Editing a nanobody against MobA

The target is the molybdenum cofactor guanylyltransferase MobA from an unclassified Pusillimonas.

Target sequence: MIKREDIDGLILAGGRSRRMRAESGPEVDKGLLELDGALLVQRAARFLEPVVSTVYVSANRSPDIYGRYGRCIPDDPIFGGDAGPLAGVASVMAVSRRRWLLVSPVDVPRPPSDLPQRLAQAVAGGAPLAYAFAGGRAHPLCMLASRELSEDLRAYLLRGGRKVLDWHERHGAVPVDFGDDAALFSNINTPADWQAAGGKPAVDGKA

Starting nanobody, numbered sequentially rather than by an antibody scheme: QVQLQESGGGLVQPGGSLRLSCAASGTTLSRNTNGWYRQAPGKERELVASILPDGFTLYAESVEGRFTISRDNVKNTLYLQMNSLKPEDTAMYYCRDFDTDSWGQGTQVTVSS

Folding the sequences together gives this model.
């Protein structure tokens, strides 16, 4: 049984979206795209708030906007920039207080409502990590991770490790199968993905 | 437009019970995640209970075993059954629909002898 007192939430909002921009246009901050009248970061916060104790936001840009949705933590500079999404996870694990961290990337805007319960059940047997698997594909950043792994993750990154599934494999991470629906954890990576999800052009934090 | 209206608050002695209701219009609660928050004077608002679309419920440690969140899908109404009330449960109670980010106006619960 999942208990809110044991779990913190992490929104991964630090990703650049080079594929969301026009060929010569500025980079798009993916977490600030709108879907159904809400920013992607806002949607992630709404998903986590009912199930976690504290929501953190991993972001290296726009802390004034992201701070509305959780405690905004930039990547620890020790990782040297461009260290991938695990740098955000490691940086938040250094300051979060609950045993578990439920991670939700902004570019998966409609995670299943039973994701937290299913991941929590998977770690009940003693595994320190569980992640989502659907439609024959891993979604490794939709994960529940023990804070006990904080020092190992830091060391992994300092050795130049970046691949999320390689880190998962080191710890016997449990894949949790949500079935054959490949769209269940659909990422927003391109303008076509965003339009297919119902997206409209985002404005820079203004209405 | 989404509207949430709480009722059922009041004054009750320690050990007593109350049932709060939150009637909703403009959204279907059973398709969304809903919750009850409370805010005591001088304190930050806290989530005390939530219910997910599949009916899974979560509680704050301080109310676990004493409070029960539920909803009536026909009446589109969220409930909080509050048993074994303590003075520290005194607060303004608000319902929230997470998916629409909508809040009610609140209903006062006061637990005193």
């Amino acid at each position: 049984m999942i208990k809110r007192e044991d779990i913190d939430g992490l929104i991964l909002a630090g990703g650049r979206s080079r594929r969301m921009r026009a060929e010569s246009g500025p980079e798009v901050d993916k977490g600030l795209l709108e879907l159904d009248g809400a920013l992607l970061v806002q949607r992630a916060a709404r998903f986590l708030e009912p199930v976690v104790s504290t929501v953190y936001v991993s972001a290296n840009r726009s802390p004034d906007i992201y701070g509305r949705y959780g405690r905004c933590i930039p990547d620890d500079p020790i990782f040297g920039g461009d260290a991938g999404p695990l740098a955000g996870v490691a940086s938040v694990m250094a300051v979060s207080r609950r045993r578990w961290l439920l991670v939700s990337p902004v570019d998966v805007p409609r995670p299943p409502s039973d994701l937290p319960q299913r991941l929590a059940q998977a770690v009940a047997g003693g595994a320190p990590l569980a992640y989502a698997f659907a439609g024959g594909r891993a979604h490794p950043l939709c994960m529940l991770a023990s804070r006990e792994l904080s020092e190992d993750l830091r060391a992994y990154l300092l050795r130049g490790g970046r691949k999320v599934l390689d880190w998962h494999e080191r710890h016997g991470a449990v894949p949790v199968d949500f079935g054959d629906d490949a769209a269940l954890f659909s990422n927003i990576n391109t303008p076509a993905d965003w339009q297919a999800a119902g997206g409209k052009p985002a404005v820079d934090g203004k209405a | 437009q989404v509207q949430l209206q709480e009722s059922g608050g009041g004054l009750v002695q320690p050990g007593g019970s109350l049932r709060l209701s939150c009637a909703a219009s403009g959204t279907t609660l059973s398709r969304n995640t809903n919750g009850w928050y409370r805010q005591a004077p001088g304190k930050e608002r806290e989530l005390v209970a939530s219910i997910l679309p599949d009916g899974f419920t979560l509680y704050a440690e301080s109310v676990e075993g004493r409070f029960t969140i539920s909803r009536d899908n026909v009446k589109n109404t969220l409930y909080l059954q509050m048993n074994s009330l303590k003075p520290e449960d005194t607060a303004m109670y608000y319902c929230r629909d997470f998916d629409t980010d909508s809040w009610g106006q609140g209903t006062q619960v006061t637990v005193s002898s």

All structures and binding outcomes here come from computation, and none has been measured.

How does changing the binder's phenylalanine 98 to isoleucine alter recognition of the target? Predicted recognition is much worse than for the starting design, which is the reference for now. Phe98, in the CDR3 loop, rests against the target's Glu49 and Pro50. With isoleucine, no reliable bound arrangement emerges. Flat aromatic rings pair well with proline, so a branched side chain may be a poor substitute.

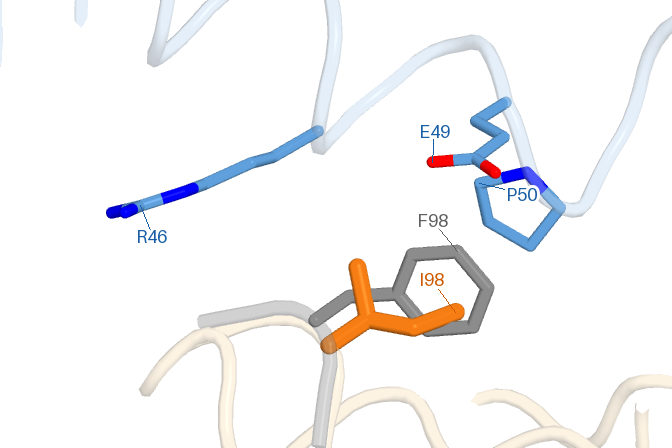
Phenylalanine 98 to isoleucine, with the old side chain in gray, the new one in orange and the target's Arg46, Glu49 and Pro50 in blue. Only one of the repeated predictions is pictured each time, with dashes for its possible hydrogen bonds; the text counts only contacts that most of the models share.

Does changing phenylalanine 98 to leucine impair binding? Yes, predicted binding is severely impaired. Leucine is hydrophobic too and branches farther from the backbone, yet the model again cannot place the binder with confidence. Hydrophobicity alone seems insufficient against the target's Glu49 and Pro50.

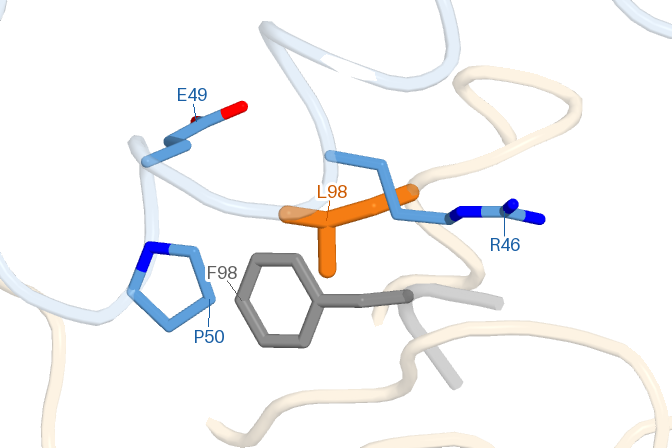
Phenylalanine 98 to leucine, near the target's Arg46, Glu49 and Pro50.

Would the leucine 58 to glutamate variant outcompete the reference? No, it is predicted to lose by a wide margin. Leu58, in CDR2, lies against the target's Ile2, Arg4 and Val51. Glutamate keeps only Arg4, adding a hydrogen bond to its backbone. Elsewhere, the binder's Glu64 gains a salt bridge to the target's Lys3, and the binder's Phe56 leaves Ile2. The new polar bonds apparently cannot repay the lost hydrophobic contact.

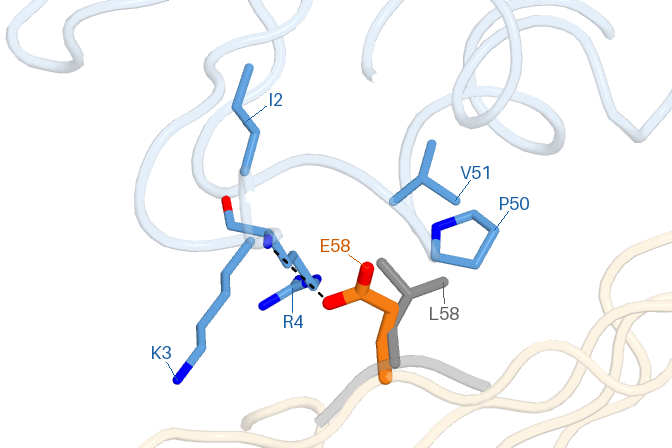
Leucine 58 to glutamate, with the target's Ile2, Lys3, Arg4, Pro50 and Val51.

Would changing serine 50 to leucine help or hurt the interaction? It would hurt greatly, the model predicts. The binder's Ser50, in CDR2, touches the target's Pro50 and hydrogen-bonds to its backbone. The variant has no dependable docking position. Leucine removes the hydroxyl and adds bulk, and either could be responsible.

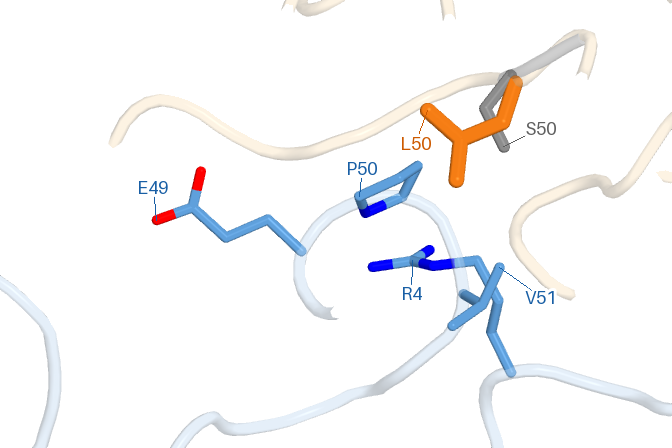
Serine 50 to leucine, laid onto the reference's pose beside the target's Arg4, Glu49, Pro50 and Val51.

What is the best estimate for changing serine 50 to phenylalanine: stronger, weaker or preserved binding? Much weaker, by this estimate. The model finds no convincing complex. Although a ring can suit proline, this one cannot replace serine's hydrogen bond to the target's Pro50 and probably lacks room.

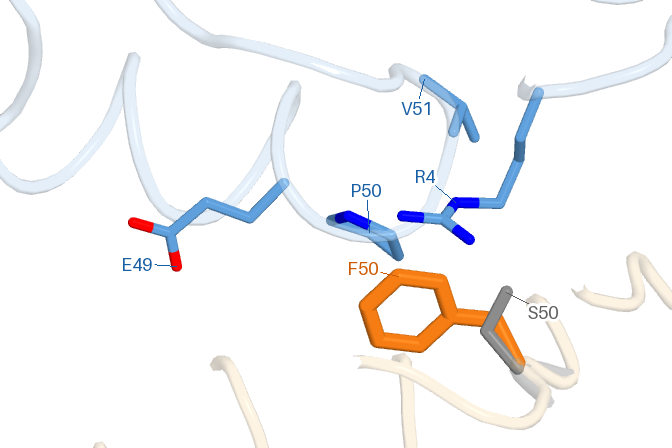
Serine 50 to phenylalanine, overlaid on the reference's pose with the target's Arg4, Glu49, Pro50 and Val51.

Is complex formation favoured or disfavoured by changing phenylalanine 56 to alanine? It is disfavoured in the prediction. This CDR2 ring contacts the target's Met1, Ile2 and Gln117, whereas alanine only grazes Gln117. A salt bridge appears between the binder's Glu64 and the target's Lys3, but it seems not to make up for the surface left uncovered.

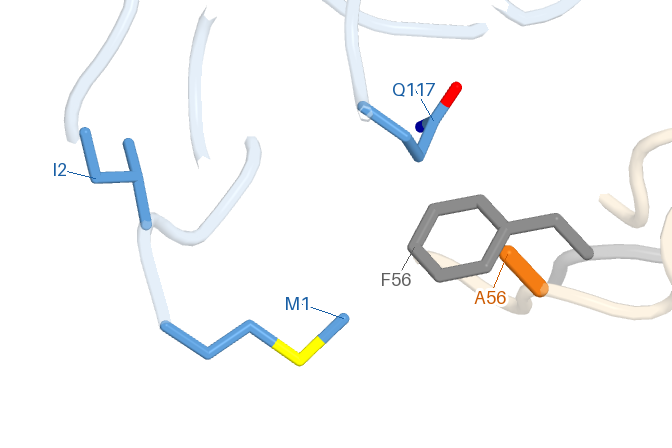
Phenylalanine 56 to alanine, with the target's Met1, Ile2 and Gln117.

How does changing leucine 58 to alanine affect recognition? Predicted recognition worsens. Alanine still touches the target's Arg4 but no longer reaches Ile2 or Val51. The setback is smaller than with glutamate, suggesting that losing hydrophobic contact is costly here and introducing a charge is costlier.

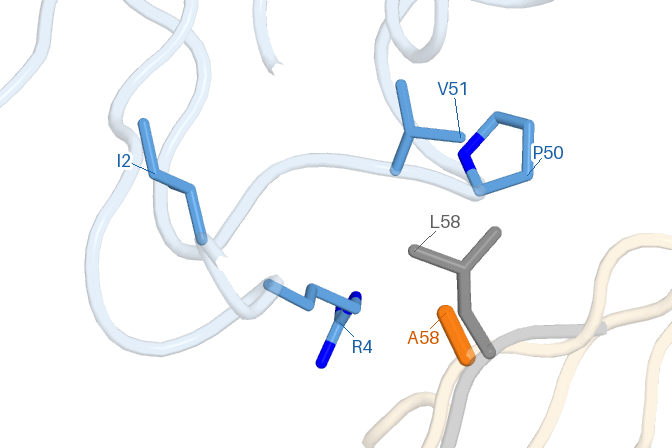
Leucine 58 to alanine, with the target's Ile2, Arg4, Pro50 and Val51.

Is binding impaired by changing phenylalanine 98 to valine? Yes, heavily, according to the model. Where the ring covers the target's Glu49 and Pro50, valine offers only a short branched side chain, and the binder's placement becomes uncertain. As with isoleucine and leucine, the missing aromatic face is a likely cause.

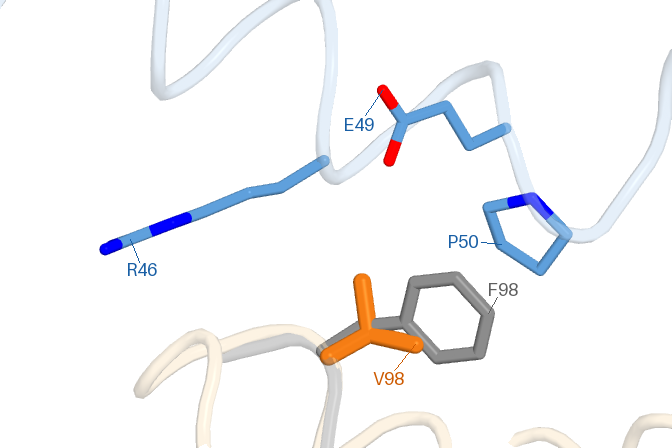
Phenylalanine 98 to valine, laid onto the reference's pose near the target's Arg46, Glu49 and Pro50.

Would the proline 53 to threonine variant beat the reference for the target? No, it would be expected to lose. Pro53, in CDR2, sits against the target's Ser113. Threonine keeps that contact and adds a hydrogen bond to it, so the contacts do not explain the loss. Proline's rigidity may help hold the loop in shape.

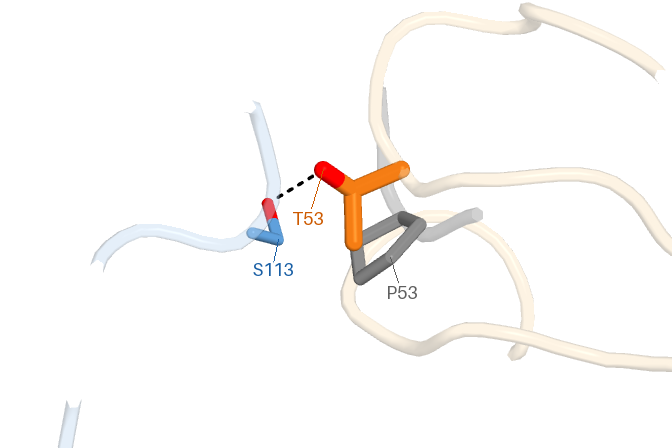
Proline 53 to threonine, beside the target's Ser113.

Would changing aspartate 54 to glutamate help or hurt? It is predicted to help. Asp54, in CDR2, only brushes the target's Asp114 and Gln117. Glutamate, one carbon longer, settles against Ser113 and Asp114, hydrogen-bonding to Ser113 and to the backbone of Asp114. The fuller contact appears to outweigh having a negative charge near Asp114. This variant becomes the reference.

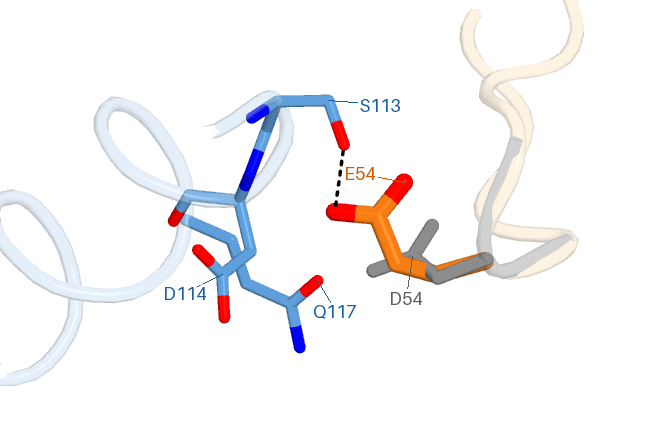
Aspartate 54 to glutamate, with the target's Ser113, Asp114 and Gln117.

Does changing aspartate 99 to glutamine strengthen, weaken or preserve binding, as best one can estimate? It weakens binding, by this estimate. Both residues at this CDR3 position hydrogen-bond to the target's Arg46 through their own backbone, so the contacts leave the result unexplained. Removing a negative charge in the general vicinity of an arginine might matter. Asp99 stays.

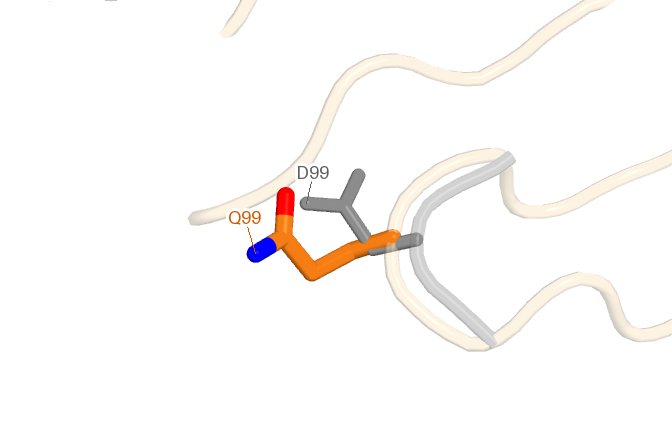
Aspartate 99 to glutamine, with no target residue close enough to be drawn.

Does changing phenylalanine 56 to tryptophan favour or disfavour the complex? It favours the complex, in the model. In the current reference, Phe56 rests only on the target's Gln117. Tryptophan keeps that contact and extends to Val51 and Pro116, so its larger ring system plausibly covers nonpolar surface that phenylalanine misses. The reference now carries both Glu54 and Trp56.

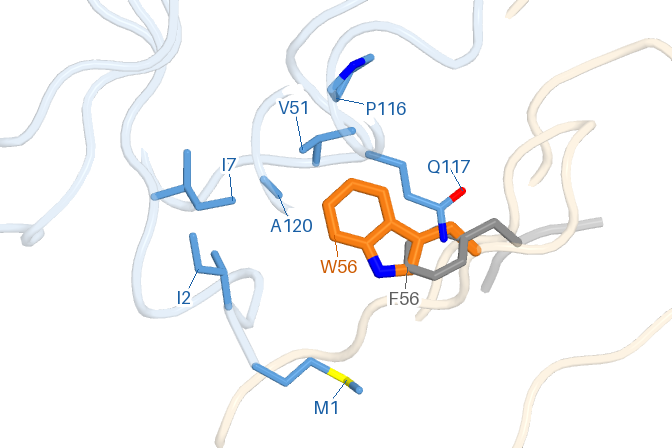
Phenylalanine 56 to tryptophan, among the target's Met1, Ile2, Ile7, Val51, Pro116, Gln117 and Ala120.

What does changing tryptophan 56 to alanine do to recognition? Predicted recognition worsens sharply. Alanine gives up the target's Val51 and Pro116 and scarcely reaches Gln117. The binder's framework residue Leu47 also loses its backbone hydrogen bond to the target's Arg4. The drop is steeper than from phenylalanine to alanine, consistent with the larger ring contributing more.

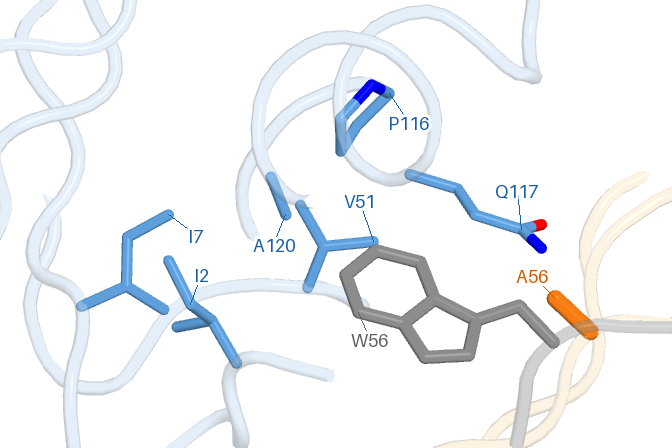
Tryptophan 56 to alanine, with the target's Ile2, Ile7, Val51, Pro116, Gln117 and Ala120.

Does changing glutamate 54 to leucine impair binding? No, predicted binding is left about the same. Leucine gives up the hydrogen bond to the target's Ser113 but removes the like charge beside Asp114. It lies against Asp114, Gln117 and Arg118, and its backbone hydrogen-bonds to Gln117. Elsewhere, the binder's Tyr37 touches and hydrogen-bonds to the target's Glu49, and its Leu52 meets the target's Pro116, while its Leu47 loses the bond to Arg4. These changes seem to balance, suggesting that close contact matters more than charge at position 54. The reference keeps Glu54.

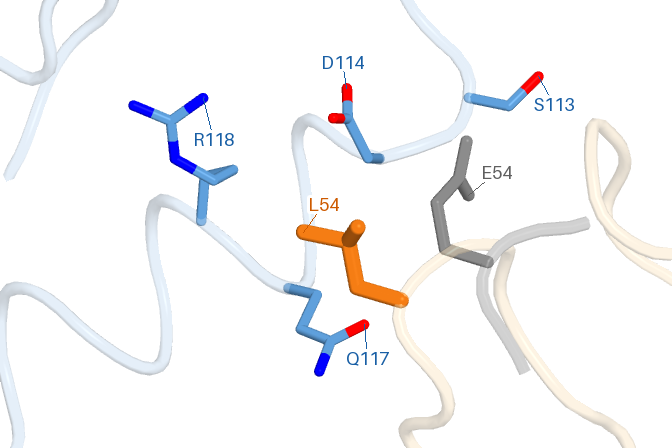
Glutamate 54 to leucine, with the target's Ser113, Asp114, Gln117 and Arg118.

Would the serine 50 to histidine variant outcompete the reference? No, it is expected to fall far behind. Histidine can form hydrogen bonds, yet no trustworthy complex is modelled in which it takes over serine's bond to the target's Pro50. Leucine, phenylalanine and histidine are all bigger than serine, which points to limited space.

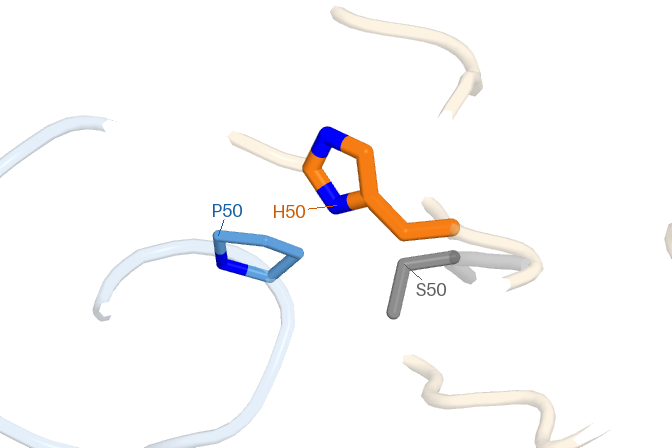
Serine 50 to histidine, beside the target's Pro50.

Would changing leucine 58 to isoleucine help or hurt the interaction? It would hurt, by prediction. Both side chains touch the target's Arg4 and Val51, so the differences lie elsewhere. The binder's Trp56 loses Val51, and its Leu47 loses the backbone bond to Arg4. Meanwhile, the binder's Glu54 gains a bond to the backbone of the target's Asp114, and its Arg96 moves clear of the target's similarly charged Arg46. Branching nearer the backbone may disturb the fit of the neighbouring tryptophan.

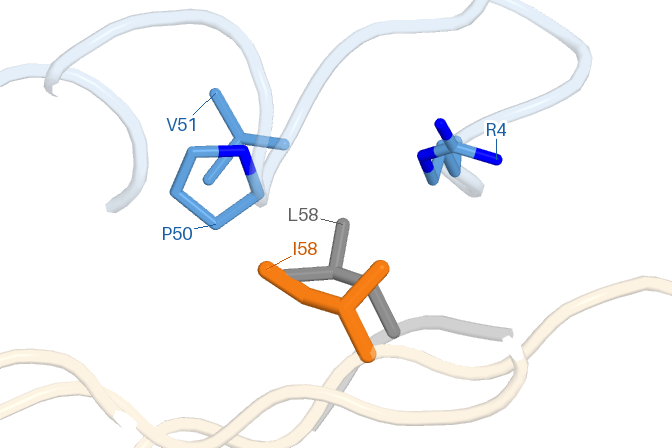
Leucine 58 to isoleucine, with the target's Arg4, Pro50 and Val51.

By the best estimate, does changing tryptophan 56 to histidine strengthen, weaken or preserve binding? It weakens predicted binding greatly. Histidine retains the target's Gln117 but loses Val51 and Pro116. The binder's Asp99 gains a backbone hydrogen bond to the target's Arg46, and the binder's Arg96 no longer sits near that arginine, but neither change rescues the variant. A smaller, more polar ring seems ill suited to this patch.

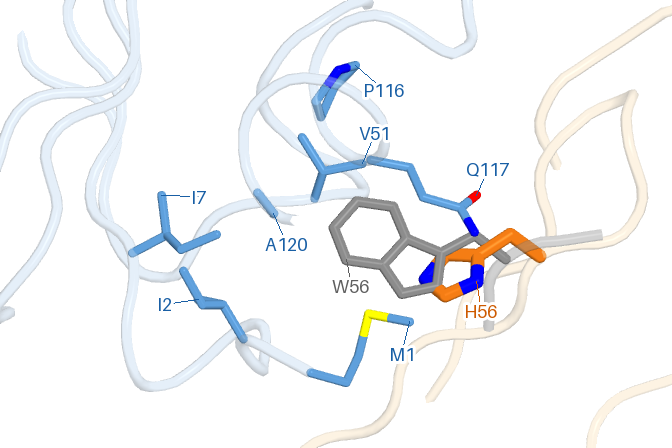
Tryptophan 56 to histidine, among the target's Met1, Ile2, Ile7, Val51, Pro116, Gln117 and Ala120.

Is complex formation favoured or disfavoured by changing phenylalanine 98 to arginine? It is strongly disfavoured in the model. Arginine could in principle pair with the target's Glu49, but no well-defined complex results. Like the aliphatic replacements, it lacks an aromatic ring to lay against the target's Pro50, and its charge may also sit badly near Arg46.

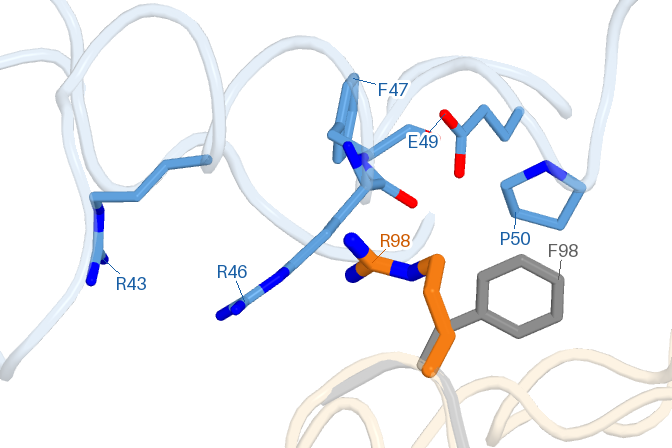
Phenylalanine 98 to arginine, laid onto the reference's pose with the target's Arg43, Arg46, Phe47, Glu49 and Pro50.

The best design overall carries two edits, aspartate 54 to glutamate and phenylalanine 56 to tryptophan. Its interface is modelled with confidence, and it is predicted to bind far better than the starting design.

Final sequence: QVQLQESGGGLVQPGGSLRLSCAASGTTLSRNTNGWYRQAPGKERELVASILPEGWTLYAESVEGRFTISRDNVKNTLYLQMNSLKPEDTAMYYCRDFDTDSWGQGTQVTVSS

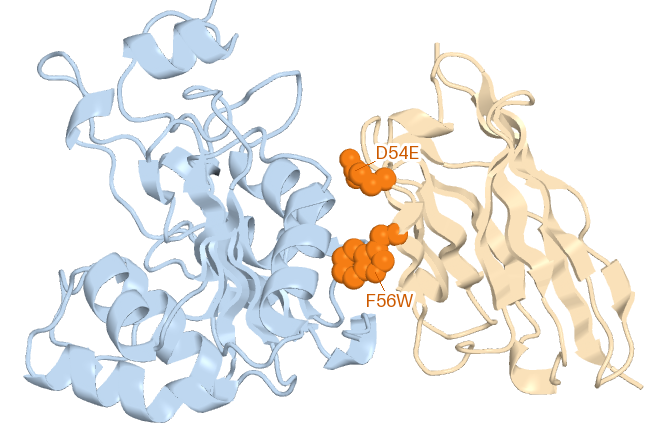
The whole final complex, with the target in pale blue, the binder in pale orange and the side chains that differ from the start as orange spheres.

What does this target want from a binder? The predictions favour close, precise coverage of its Pro50 and Val51. Around the target's Pro50, they favour the binder's small, hydrogen-bonding Ser50 and aromatic Phe98. Across the target's Val51, Pro116 and Gln117, they favour a large ring at binder position 56, with tryptophan the best of those tried. Leucine is preferred at binder position 58, against the target's Arg4 and Val51.

Near the target's Ser113 and Asp114, the predictions favour proline at binder position 53 and a side chain at 54 that makes real contact, whether glutamate or leucine. Aspartate is preferred to glutamine at 99. In the final model, the binder's Arg96 and Asp101 also form salt bridges with the target's Glu49 and Arg46 respectively, and its Thr33, Leu47 and Leu52 line the patch around Pro50 and Val51, though no variant tests these residues.

The predictions argue against bulk at binder position 50, aliphatic side chains or arginine at 98, small or polar replacements at 56, and shortening, rebranching or adding a negative charge at 58. They give no reason to trade well-fitted hydrophobic contact for an extra hydrogen bond or salt bridge.